The target was an XRE family transcriptional regulator from Macrococcus, possibly a single domain of it.

Target sequence: MTDKDIVQAIKWHRENKEIKSQDVAEMLGHIPSKYSKIERGEQVITGLELVKIAEYFGMTVEELVRVPSRKR

Starting antibody Fv, with its heavy (H:) and light (L:) chains each numbered sequentially: VH: EVQLVESGGGLVQPGGSLRLSCAASGFTDDDFHTHWVRQAPGKGLEWVASIDTDRDKTSYADSVKGRFTISADTSKNTAYLQMNSLRAEDTAVYYCARIDHSRRRPGVAQPAFAYWGQGTLVTVSS VL: DIQMTQSPSSLSASVGDRVTITCRASQSVGRNLAWYQQKPGKAPKLLIYSASYLLSGVPSRFSGSRSGTDFTLTISSLQPEDFATYYCQQDYPYRTFGQGTKVEIK

Predicted structure:
């Protein structure tokens, strides 16, 4: 599992829940461009950010970092 | 005032086609993400399809994949559900629904359907 | 697919009763569960999201809770306007509804 795999999974869940990236940025205390870079894999996501995102989505970290096997 | 209005329901024979419309008004956000949820007579709710025009993404339930096509005309604030190869089990009231993107709550997101139309009845029968 | 199993399928109750409806997910969905109320001939109405968060304008007699994969909708004192069918819905992953619980007047 790579950093890219993790942020791709986060993006998948965020989009499935229709959560705006700017809302995640605000929750983390980031400007929108910083969160966008994290989600694109251009900045490294921290463990604290990962935990906070999981809580915001109502998920465990284990759930958050994996894309469901069944396709839409 | 936020409103969703479905139209285009009716009686159609098996194997036929029908196009449903969902007209949206009063929404203040730029995102156009609309869902179709159906309910067969006397039965429960079933999610059918969704369109997200910001990401050019469509999604379908397995029960309709390959037969139904969701689309949107954002200049008219309207989503469409093109239903082809209709079957008796597609008989249902079809609702369009949306998430409330205008709400923010610290600590938790709200991905549930806050807005629903009145529904439009599709009957597939010989 | 995640299956949402509601129980009971129907119940009869009197005004003033405490009513409890249960929804079980076939696997963990975290807190990603909503409750809807539907009256005949009407669209569903959102009551609760994220397991326990009451939507603004919904009476405080409605509450939701979670224990693992078991979710509960409680009506503390049933009112005449609460006779309806109630659905749970998970949003992880995708969206799946329970089969419904009909609450009828006794």
């Amino acid at each position: 599992m790579t950093d890219k795999d993790i942020v791709q999974a986060i993006k998948w869940h965020r989009e499935n829940k229709e959560i705006k990236s700017q809302d995640v940025a605000e929750m983390l205390g980031h400007i929108p461009s910083k969160y966008s870079k994290i989600e694109r894999g251009e900045q490294v996501i921290t463990g604290l950010e990962l935990v906070k995102i999981a809580e915001y989505f109502g998920m465990t970290v284990e759930e958050l970092v994996r894309v469901p096997s069944r396709k839409r | 005032e936020v409103q969703l209005v479905e139209s285009g329901g009716g009686l159609v024979q098996p194997g036929g086609s029908l196009r449903l419309s969902c007209a949206a008004s009063g929404f203040t956000d730029d995102d156009f993400h609309t869902h179709w949820v159906r309910q067969a007579p006397g039965k429960g709710l079933e999610w059918v399809a969704s369109i997200d025009t910001d990401r050019d993404k469509t999604s379908y339930a397995d029960s309709v994949k390959g037969r139904f096509t969701i689309s949107a005309d954002t200049s008219k604030n309207t989503a469409y559900l093109q239903m082809n190869s209709l079957r008796a089990e597609d008989t249902a009231v079809y609702y369009c629904a949306r998430i409330d993107h205008s709400r923010r709550r610290p600590g938790v997101a709200q991905p549930a359907f806050a807005y629903w139309g009145q529904g439009t009845l599709v009957t597939v029968s010989s | 697919d995640i299956q949402m199993t509601q129980s009971p399928s129907s119940l009869s109750a009197s005004v003033g009763d405490r009513v409890t409806i249960t929804c079980r997910a076939s696997q963990s969905v975290g807190r990603n569960l909503a409750w809807y109320q539907q009256k005949p001939g009407k669209a569903p109405k959102l009551l609760i999201y994220s397991a326990s968060y009451l939507l603004s304008g919904v009476p405080s007699r409605f509450s939701g809770s979670r224990s693992g994969t078991d979710f509960t909708l409680t009506i503390s004192s049933l009112q005449p306007e609460d006779f309806a069918t109630y659905y749970c819905q998970q949003d992880y992953p995708y969206r799946t509804f329970g089969q419904g619980t009909k609450v009828e007047i006794k």

The structures and all effects on binding described here are a prediction model's educated guesses, and none was measured.

Step 1 was H:Lys57Leu/L:Tyr92Arg. H:Lys57, in CDR-H2, had no stable contact with the target, while L:Tyr92, in CDR-L3, lay against the target's His13, Met59 and Glu63 (residues without a prefix always belong to the target). Incorporating the pair was predicted to reduce affinity, and the starting design was kept. The variant could not be placed on the target with confidence, so there were no new contacts to interpret. Trading an aromatic ring for a flexible, charged side chain may have spoiled the packing, but the two mutations were not tested separately.

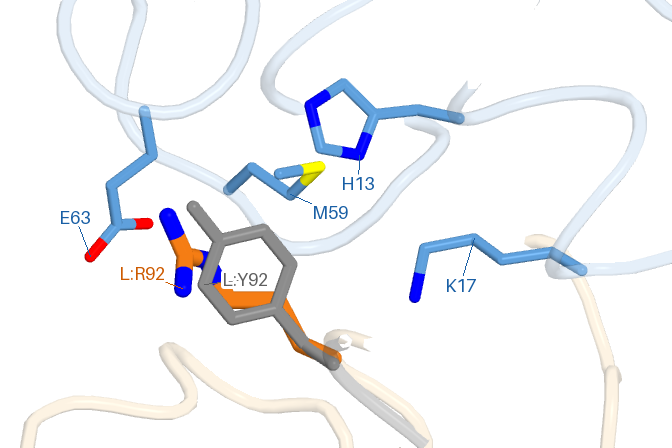
L:Tyr92Arg beside His13, Lys17, Met59 and Glu63, with the old side chain gray, the new one orange and the target's residues blue. Only one of the repeated predictions is pictured each time, with dashes for its possible hydrogen bonds; the text follows the consensus of the predictions, so the two can differ.

Step 2 was L:Asp91Tyr, in CDR-L3. The aspartate formed a salt bridge with Lys17, and its backbone hydrogen-bonded to Asn16. For this binder, the mutation was predicted to help binding greatly, and the variant became the best design so far. The backbones of L:Tyr91 and L:Tyr92 now both hydrogen-bonded to Lys17, and L:Asp1 gained a salt bridge with Arg72, although L:Tyr92 left His13 and L:Tyr94 stopped packing on Arg70. A neutral aromatic residue may have seated the loop better. A salt bridge is not always a net gain, since both charges must shed water to form it.

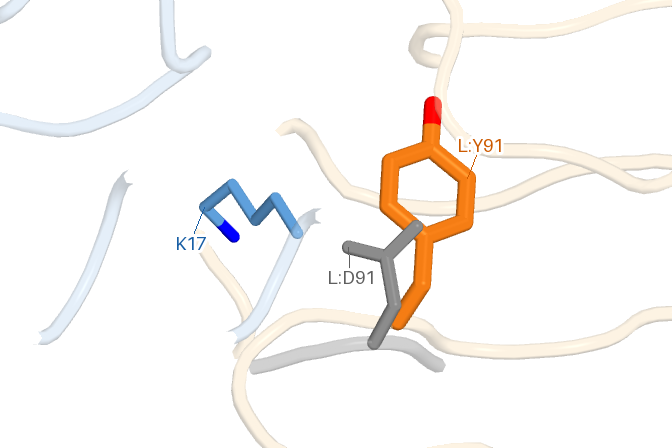
L:Asp91Tyr beside the target's Lys17.

Step 3 was H:Phe32Tyr/H:Pro111Gln. H:Phe32, in CDR-H1, made no lasting contact, and H:Pro111, in CDR-H3, rested on Lys17. The combination was likely a major setback, according to the prediction, and was discarded. H:Tyr32 stayed off the target, while H:Gln111 touched Ile19 as well as Lys17. Meanwhile, L:Tyr92 lost its backbone bond to Lys17 and L:Tyr94 came away from Lys71. Proline restricts the backbone, so its removal may have loosened CDR-H3, though the extra hydroxyl at H:32 could also have contributed.

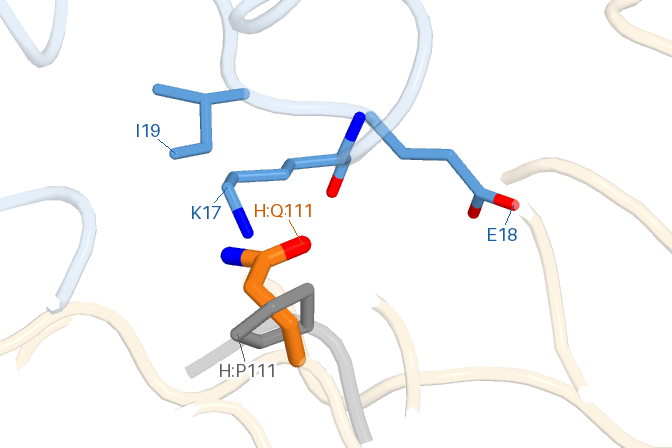
H:Pro111Gln with Lys17, Glu18 and Ile19 of the target.

Step 4 was H:Val108Trp/L:Gly30Asn. The valine, in CDR-H3, only grazed Glu55 and Tyr56, and the glycine, in CDR-L1, was in similarly faint contact with Gly58 and Glu63. Predicted binding dropped sharply with these mutations, and neither was kept. No reliable bound arrangement emerged. Tryptophan may have been too bulky, or the light-chain loop may have needed the small size and backbone freedom of glycine. A lightly touching residue does not necessarily have room to grow.

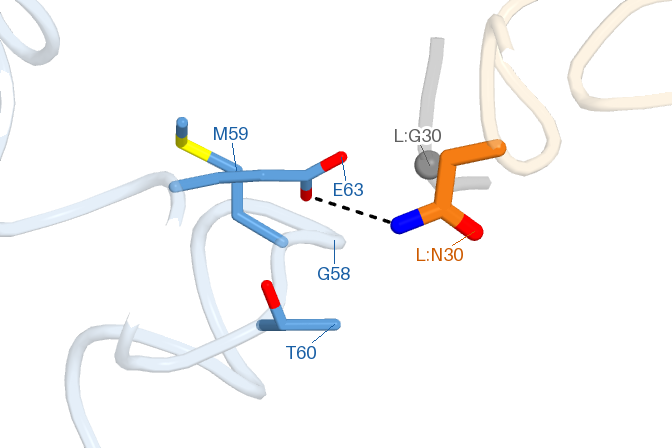
L:Gly30Asn near Gly58, Met59, Thr60 and Glu63.

Step 5 was L:Tyr91Arg, replacing the tyrosine whose backbone bonded to Lys17. Incorporating arginine was expected to reduce affinity severely, so the tyrosine stayed. L:Arg91 hydrogen-bonded to Asn16 and formed a salt bridge with Glu18. However, L:Tyr92 lost its bond to Lys17, and L:Asp1 lost its salt bridges to Arg70 and Arg72. The new ion pair apparently came at the cost of a less favorable seating of the light chain, and a positive charge near Lys17 may itself have been unwelcome.

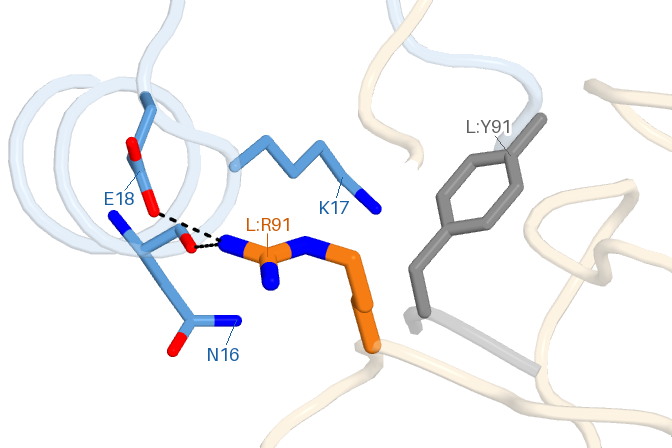
L:Tyr91Arg with the target's Asn16, Lys17 and Glu18.

Step 6 was H:Gly107His/L:Arg31Lys. H:Gly107, in CDR-H3, brushed Glu55 and Tyr56, while L:Arg31, in CDR-L1, made a backbone-to-backbone hydrogen bond with Gly58. For this binder, the pair was predicted to be about binding-neutral, and the best design so far was unchanged. The histidine remained at the fringe, and the lysine kept the bond to Gly58 while also packing against it. A main-chain bond can survive a conservative side-chain swap, which probably explained the tolerance at L:31.

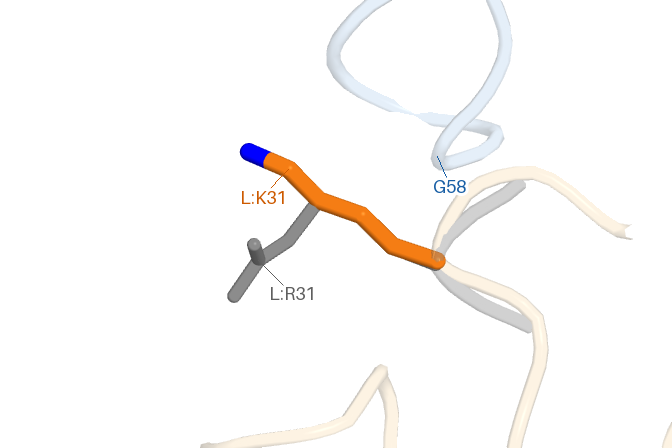
L:Arg31Lys next to the target's Gly58.

Step 7 was H:Ala109Phe, in CDR-H3. The alanine sat against Ile19 and Tyr56 and shared a backbone hydrogen bond with the latter. The model marked this as a likely large setback, and it was not retained. Phenylalanine preserved those contacts and reached Glu18 too. Some packing was gained elsewhere, but H:His101 left Lys20, L:Asn32 lost its bond to the Phe57 backbone, and L:Tyr92 lost its bond to Lys17. The site seemed to suit a compact nonpolar residue, with a large ring displacing the neighboring loops.

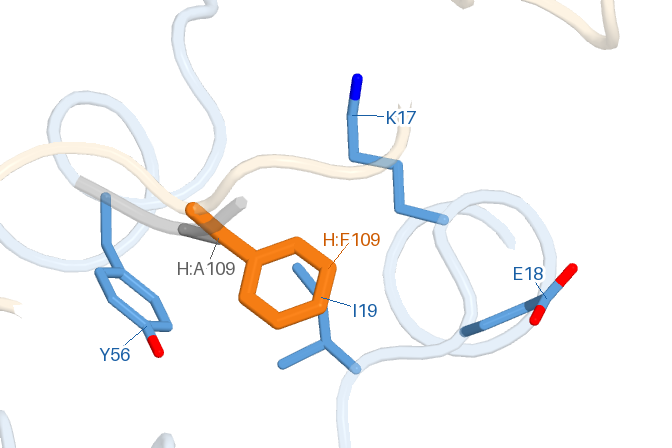
H:Ala109Phe among Lys17, Glu18, Ile19 and Tyr56.

Step 8 was H:Ser102Arg/L:Tyr91Asp. The serine, in CDR-H3, had no persistent contact, and the tyrosine bonded to Lys17 through its backbone. Given these mutations, computed binding fell steeply, and the variant was set aside. H:Arg102 found no partner. L:Asp91 restored the original salt bridge with Lys17 and made backbone bonds to Asn16 and Lys17, but the bond from L:Tyr92 to Lys17 disappeared. Because step 2 had isolated the same exchange in the opposite direction, the return to aspartate was the probable cause.

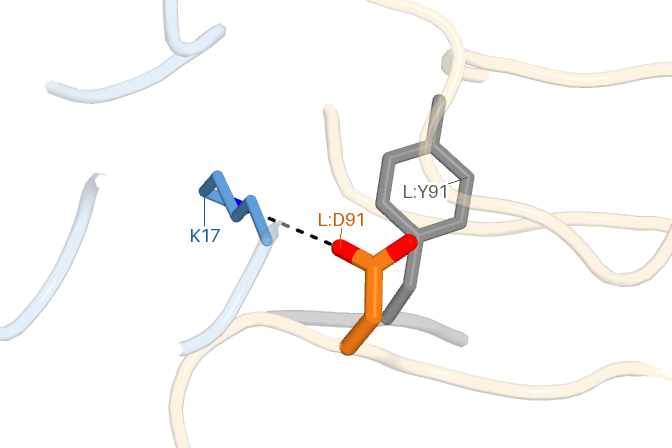
L:Tyr91Asp alongside Lys17 of the target.

Step 9 was H:Arg104Gln, in CDR-H3, where the arginine packed against Glu26 and formed a salt bridge with it. Incorporating glutamine was predicted to leave affinity essentially unaltered, and the arginine was retained. H:Gln104 had no consistent contact with the target. The lost salt bridge had evidently contributed little, perhaps because it lay at the edge of the interface, where water competes well for charged groups.

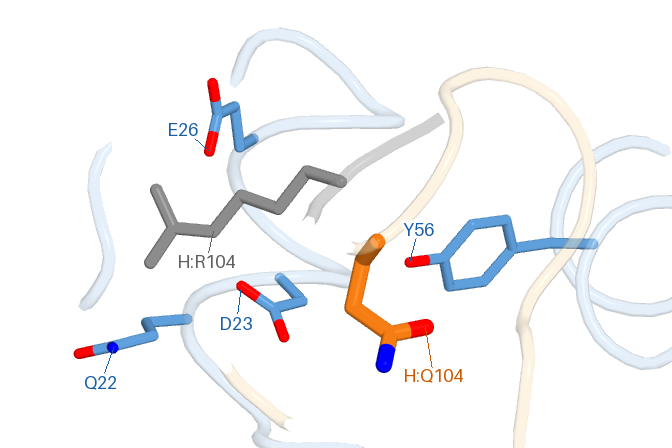
H:Arg104Gln near Gln22, Asp23, Glu26 and Tyr56.

Step 10 was L:Tyr91Lys, again replacing the residue whose backbone bonded to Lys17. For this binder, lysine was predicted to hinder binding strongly, and it was rejected. Like arginine, it bonded to the Asn16 backbone and paired with Glu18. The salt bridges from H:Asp31 to Lys20 and from L:Asp1 to Arg72 were lost, as was the bond from L:Tyr92 to Lys17. Aspartate, arginine and lysine had now all fared much worse than tyrosine despite each forming a salt bridge, which suggested that this position preferred an uncharged side chain.

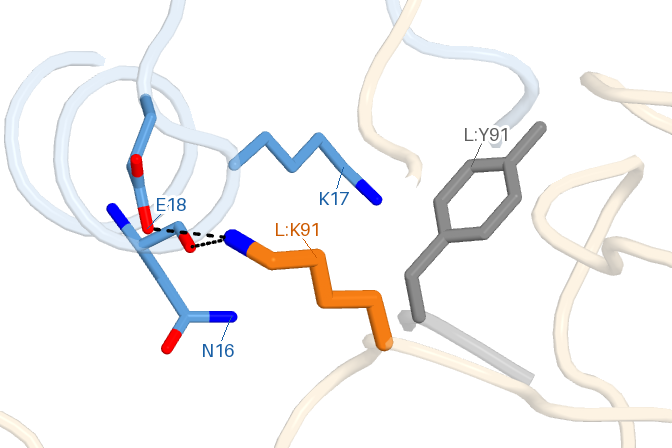
L:Tyr91Lys with Asn16, Lys17 and Glu18.

Step 11 was H:Ile99Glu, at the base of CDR-H3, where isoleucine packed against Glu18. In the prediction this was a serious setback, and the isoleucine stayed. The new carboxylate lay close to that of Glu18, so a packing contact had been exchanged for probable repulsion. Glu18 already had hydrogen-bond partners in the surrounding heavy-chain histidines, and a nonpolar neighbor seemed to complete that site better than another acid.

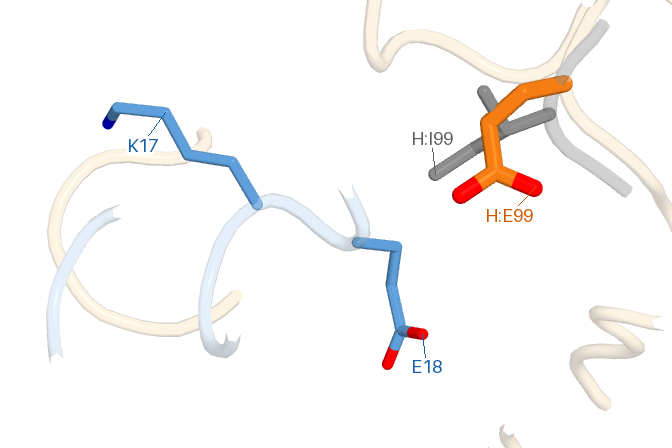
H:Ile99Glu beside the target's Lys17 and Glu18.

Step 12 was L:Tyr94Asp, in CDR-L3. The tyrosine packed on Trp12, Lys71 and Arg72, hydrogen-bonded to the backbones of Arg70 and Arg72, and bonded to Asn16 through its own backbone. Modelled binding dropped a long way with this mutation, which was not carried forward. L:Asp94 held no stable contact, and the salt bridges from H:Asp31 to Lys20 and from H:Asp62 to Arg70 also vanished. An acid might seem a good match for the target's basic C-terminal tail, but aspartate presumably lacked the reach and surface to bridge that tail and Trp12.

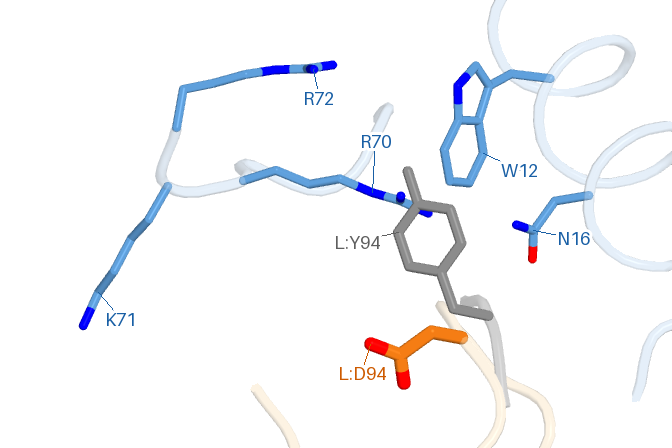
L:Tyr94Asp with Trp12, Asn16, Arg70, Lys71 and Arg72.

Step 13 was H:Ala109Pro/L:Val29Ile. The alanine packed on Ile19 and Tyr56, with a backbone bond to Tyr56, while the valine, in CDR-L1, scarcely reached Gly58. Incorporating both was predicted to boost affinity, and this became the best design so far. H:Pro109 kept the packing but lost the hydrogen bond, consistent with proline having no amide hydrogen. L:Ile29 just skimmed Gly58 and Glu63. Elsewhere, H:Lys65 and L:Arg31 gained bonds to the backbones of Lys71 and Glu55, respectively, and L:Tyr94 shifted from Lys71 to Pro68, while H:His35 and H:His101 lost some packing. Proline may have stiffened CDR-H3 without the bulk of phenylalanine, or isoleucine may have supported CDR-L1; neither could be credited alone.

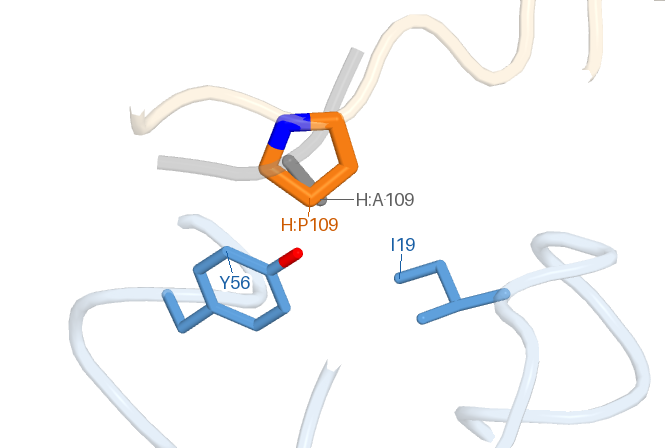
H:Ala109Pro next to Ile19 and Tyr56.

Step 14 was L:Ser28Phe, in CDR-L1, where the serine hydrogen-bonded to Glu63. For this binder, the mutation was expected to hinder binding badly, and the serine was kept. Phenylalanine packed against Glu63 but could not replace the hydrogen bond. L:Tyr94 moved from Pro68 back to Lys71, and H:Lys65 came off Arg72. Covering a carboxylate with a nonpolar ring while removing its polar partner was a plausible source of the penalty.

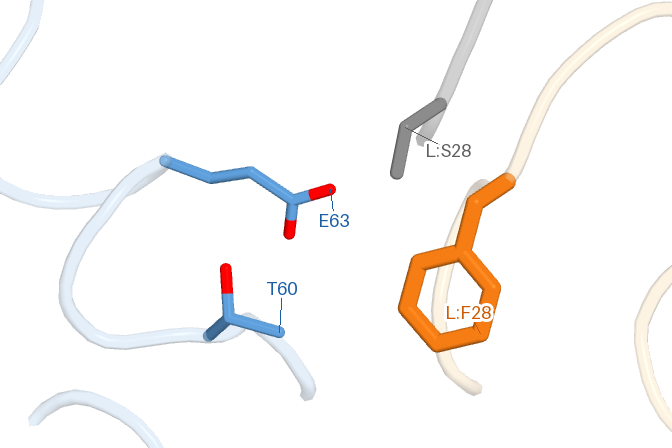
L:Ser28Phe near the target's Thr60 and Glu63.

Step 15 was L:Asn32Phe/L:Tyr94His. The asparagine, in CDR-L1, hydrogen-bonded to the backbones of Phe57 and Gly58. The tyrosine packed on Trp12, Pro68 and Arg72 and had hydrogen bonds with Asn16 and Arg72. The pair was computed to be a severe setback and was dropped. The model found no trustworthy way to position the variant on the target. Phenylalanine cannot reproduce the bonds of an amide side chain, and histidine is shorter than tyrosine, so either mutation could have removed an anchor.

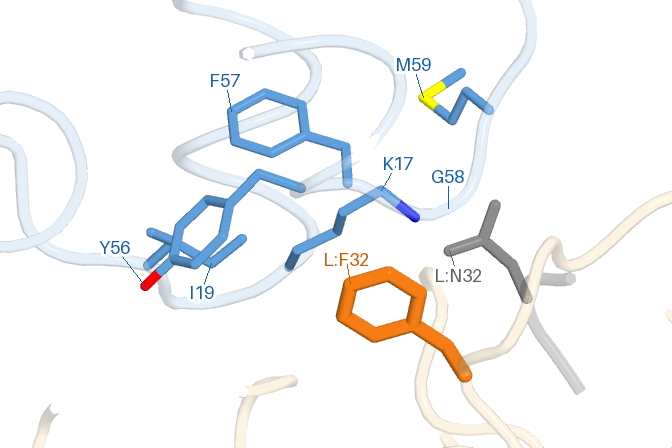
L:Asn32Phe with Lys17, Ile19, Tyr56, Phe57, Gly58 and Met59.

Step 16 was L:Pro93Ala, in CDR-L3, where the proline lay against Trp12 and Pro68. Given this mutation, predicted binding rose, and the variant took over as the best design so far. Alanine kept only the contact with Pro68, while L:Tyr91 now packed on Lys17. Removing the proline ring may have let the loop relax and brought that tyrosine into closer contact. The benefit would then have come through a neighbor, since the mutated residue itself touched less of the target.

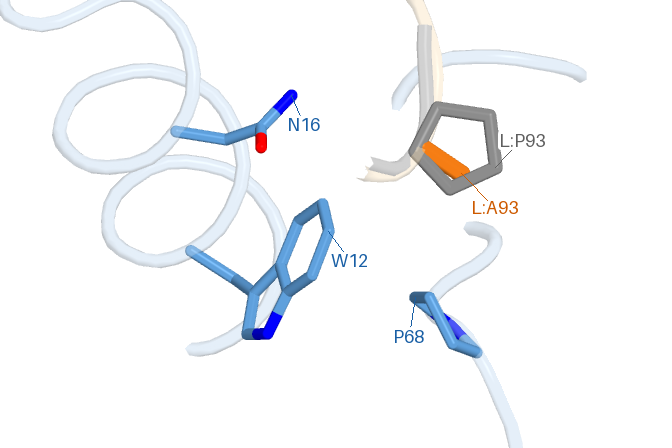
L:Pro93Ala with the target's Trp12, Asn16 and Pro68.

Step 17 was H:His101Thr/H:Arg103Tyr, both in CDR-H3. The histidine packed against Glu18 and hydrogen-bonded to it, and the arginine formed salt bridges with Asp23 and Glu26. Incorporating the pair was predicted to make little difference to affinity, so the best design so far stood. H:Thr101 only just reached Glu18, H:Tyr103 had no lasting contact, and Lys20 switched its salt bridge from H:Asp31 to H:Asp29. The contacts did not fully explain why these losses cost so little, although the result agreed with step 9 in suggesting that the Asp23 and Glu26 patch was dispensable.

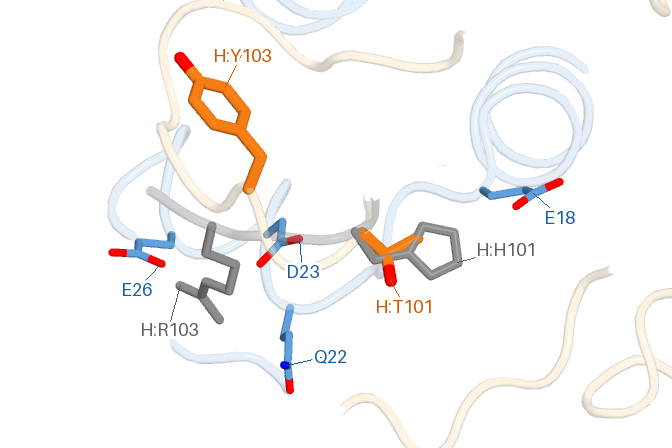
H:His101Thr/H:Arg103Tyr with Glu18, Gln22, Asp23 and Glu26.

The best design overall came from step 16 and carried H:Ala109Pro/L:Val29Ile/L:Asp91Tyr/L:Pro93Ala. It was predicted to bind far better than the starting design, and its interface was modelled with confidence.

Final sequence: VH: EVQLVESGGGLVQPGGSLRLSCAASGFTDDDFHTHWVRQAPGKGLEWVASIDTDRDKTSYADSVKGRFTISADTSKNTAYLQMNSLRAEDTAVYYCARIDHSRRRPGVPQPAFAYWGQGTLVTVSS VL: DIQMTQSPSSLSASVGDRVTITCRASQSIGRNLAWYQQKPGKAPKLLIYSASYLLSGVPSRFSGSRSGTDFTLTISSLQPEDFATYYCQQYYAYRTFGQGTKVEIK

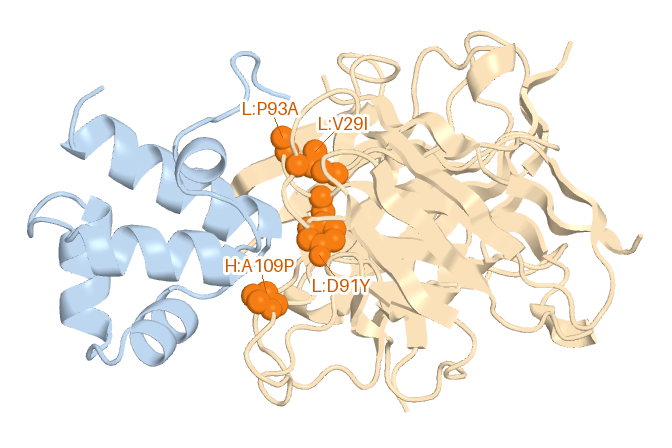
The whole final complex, with the target pale blue, the binder pale orange and the side chains that differ from the start shown as orange spheres.

Taken together, the predictions favored a binder anchored by CDR-L3. They preferred a neutral aromatic residue at L:91 against Lys17, alanine over proline at L:93, and tyrosine at L:94 spanning Trp12, Pro68 and Arg72. Tyrosine at L:92, on His13, Met59 and Glu63, also appeared worth keeping, though it was changed only in a pair. In CDR-L1, they favored a small hydrogen-bonding residue at L:28 for Glu63 and, less certainly, glycine at L:30 and asparagine at L:32 along the Phe57 to Glu63 stretch.

On the heavy chain, the predictions favored a nonpolar residue at H:99 beside Glu18, a compact one at H:109 against Ile19 and Tyr56, and possibly proline at H:111 on Lys17. Salt bridges to Asp23 and Glu26 seemed to matter little. The changes they argued against were a charge of either sign at L:91, an acid at H:99 or L:94, and a bulky ring at H:109 or L:28.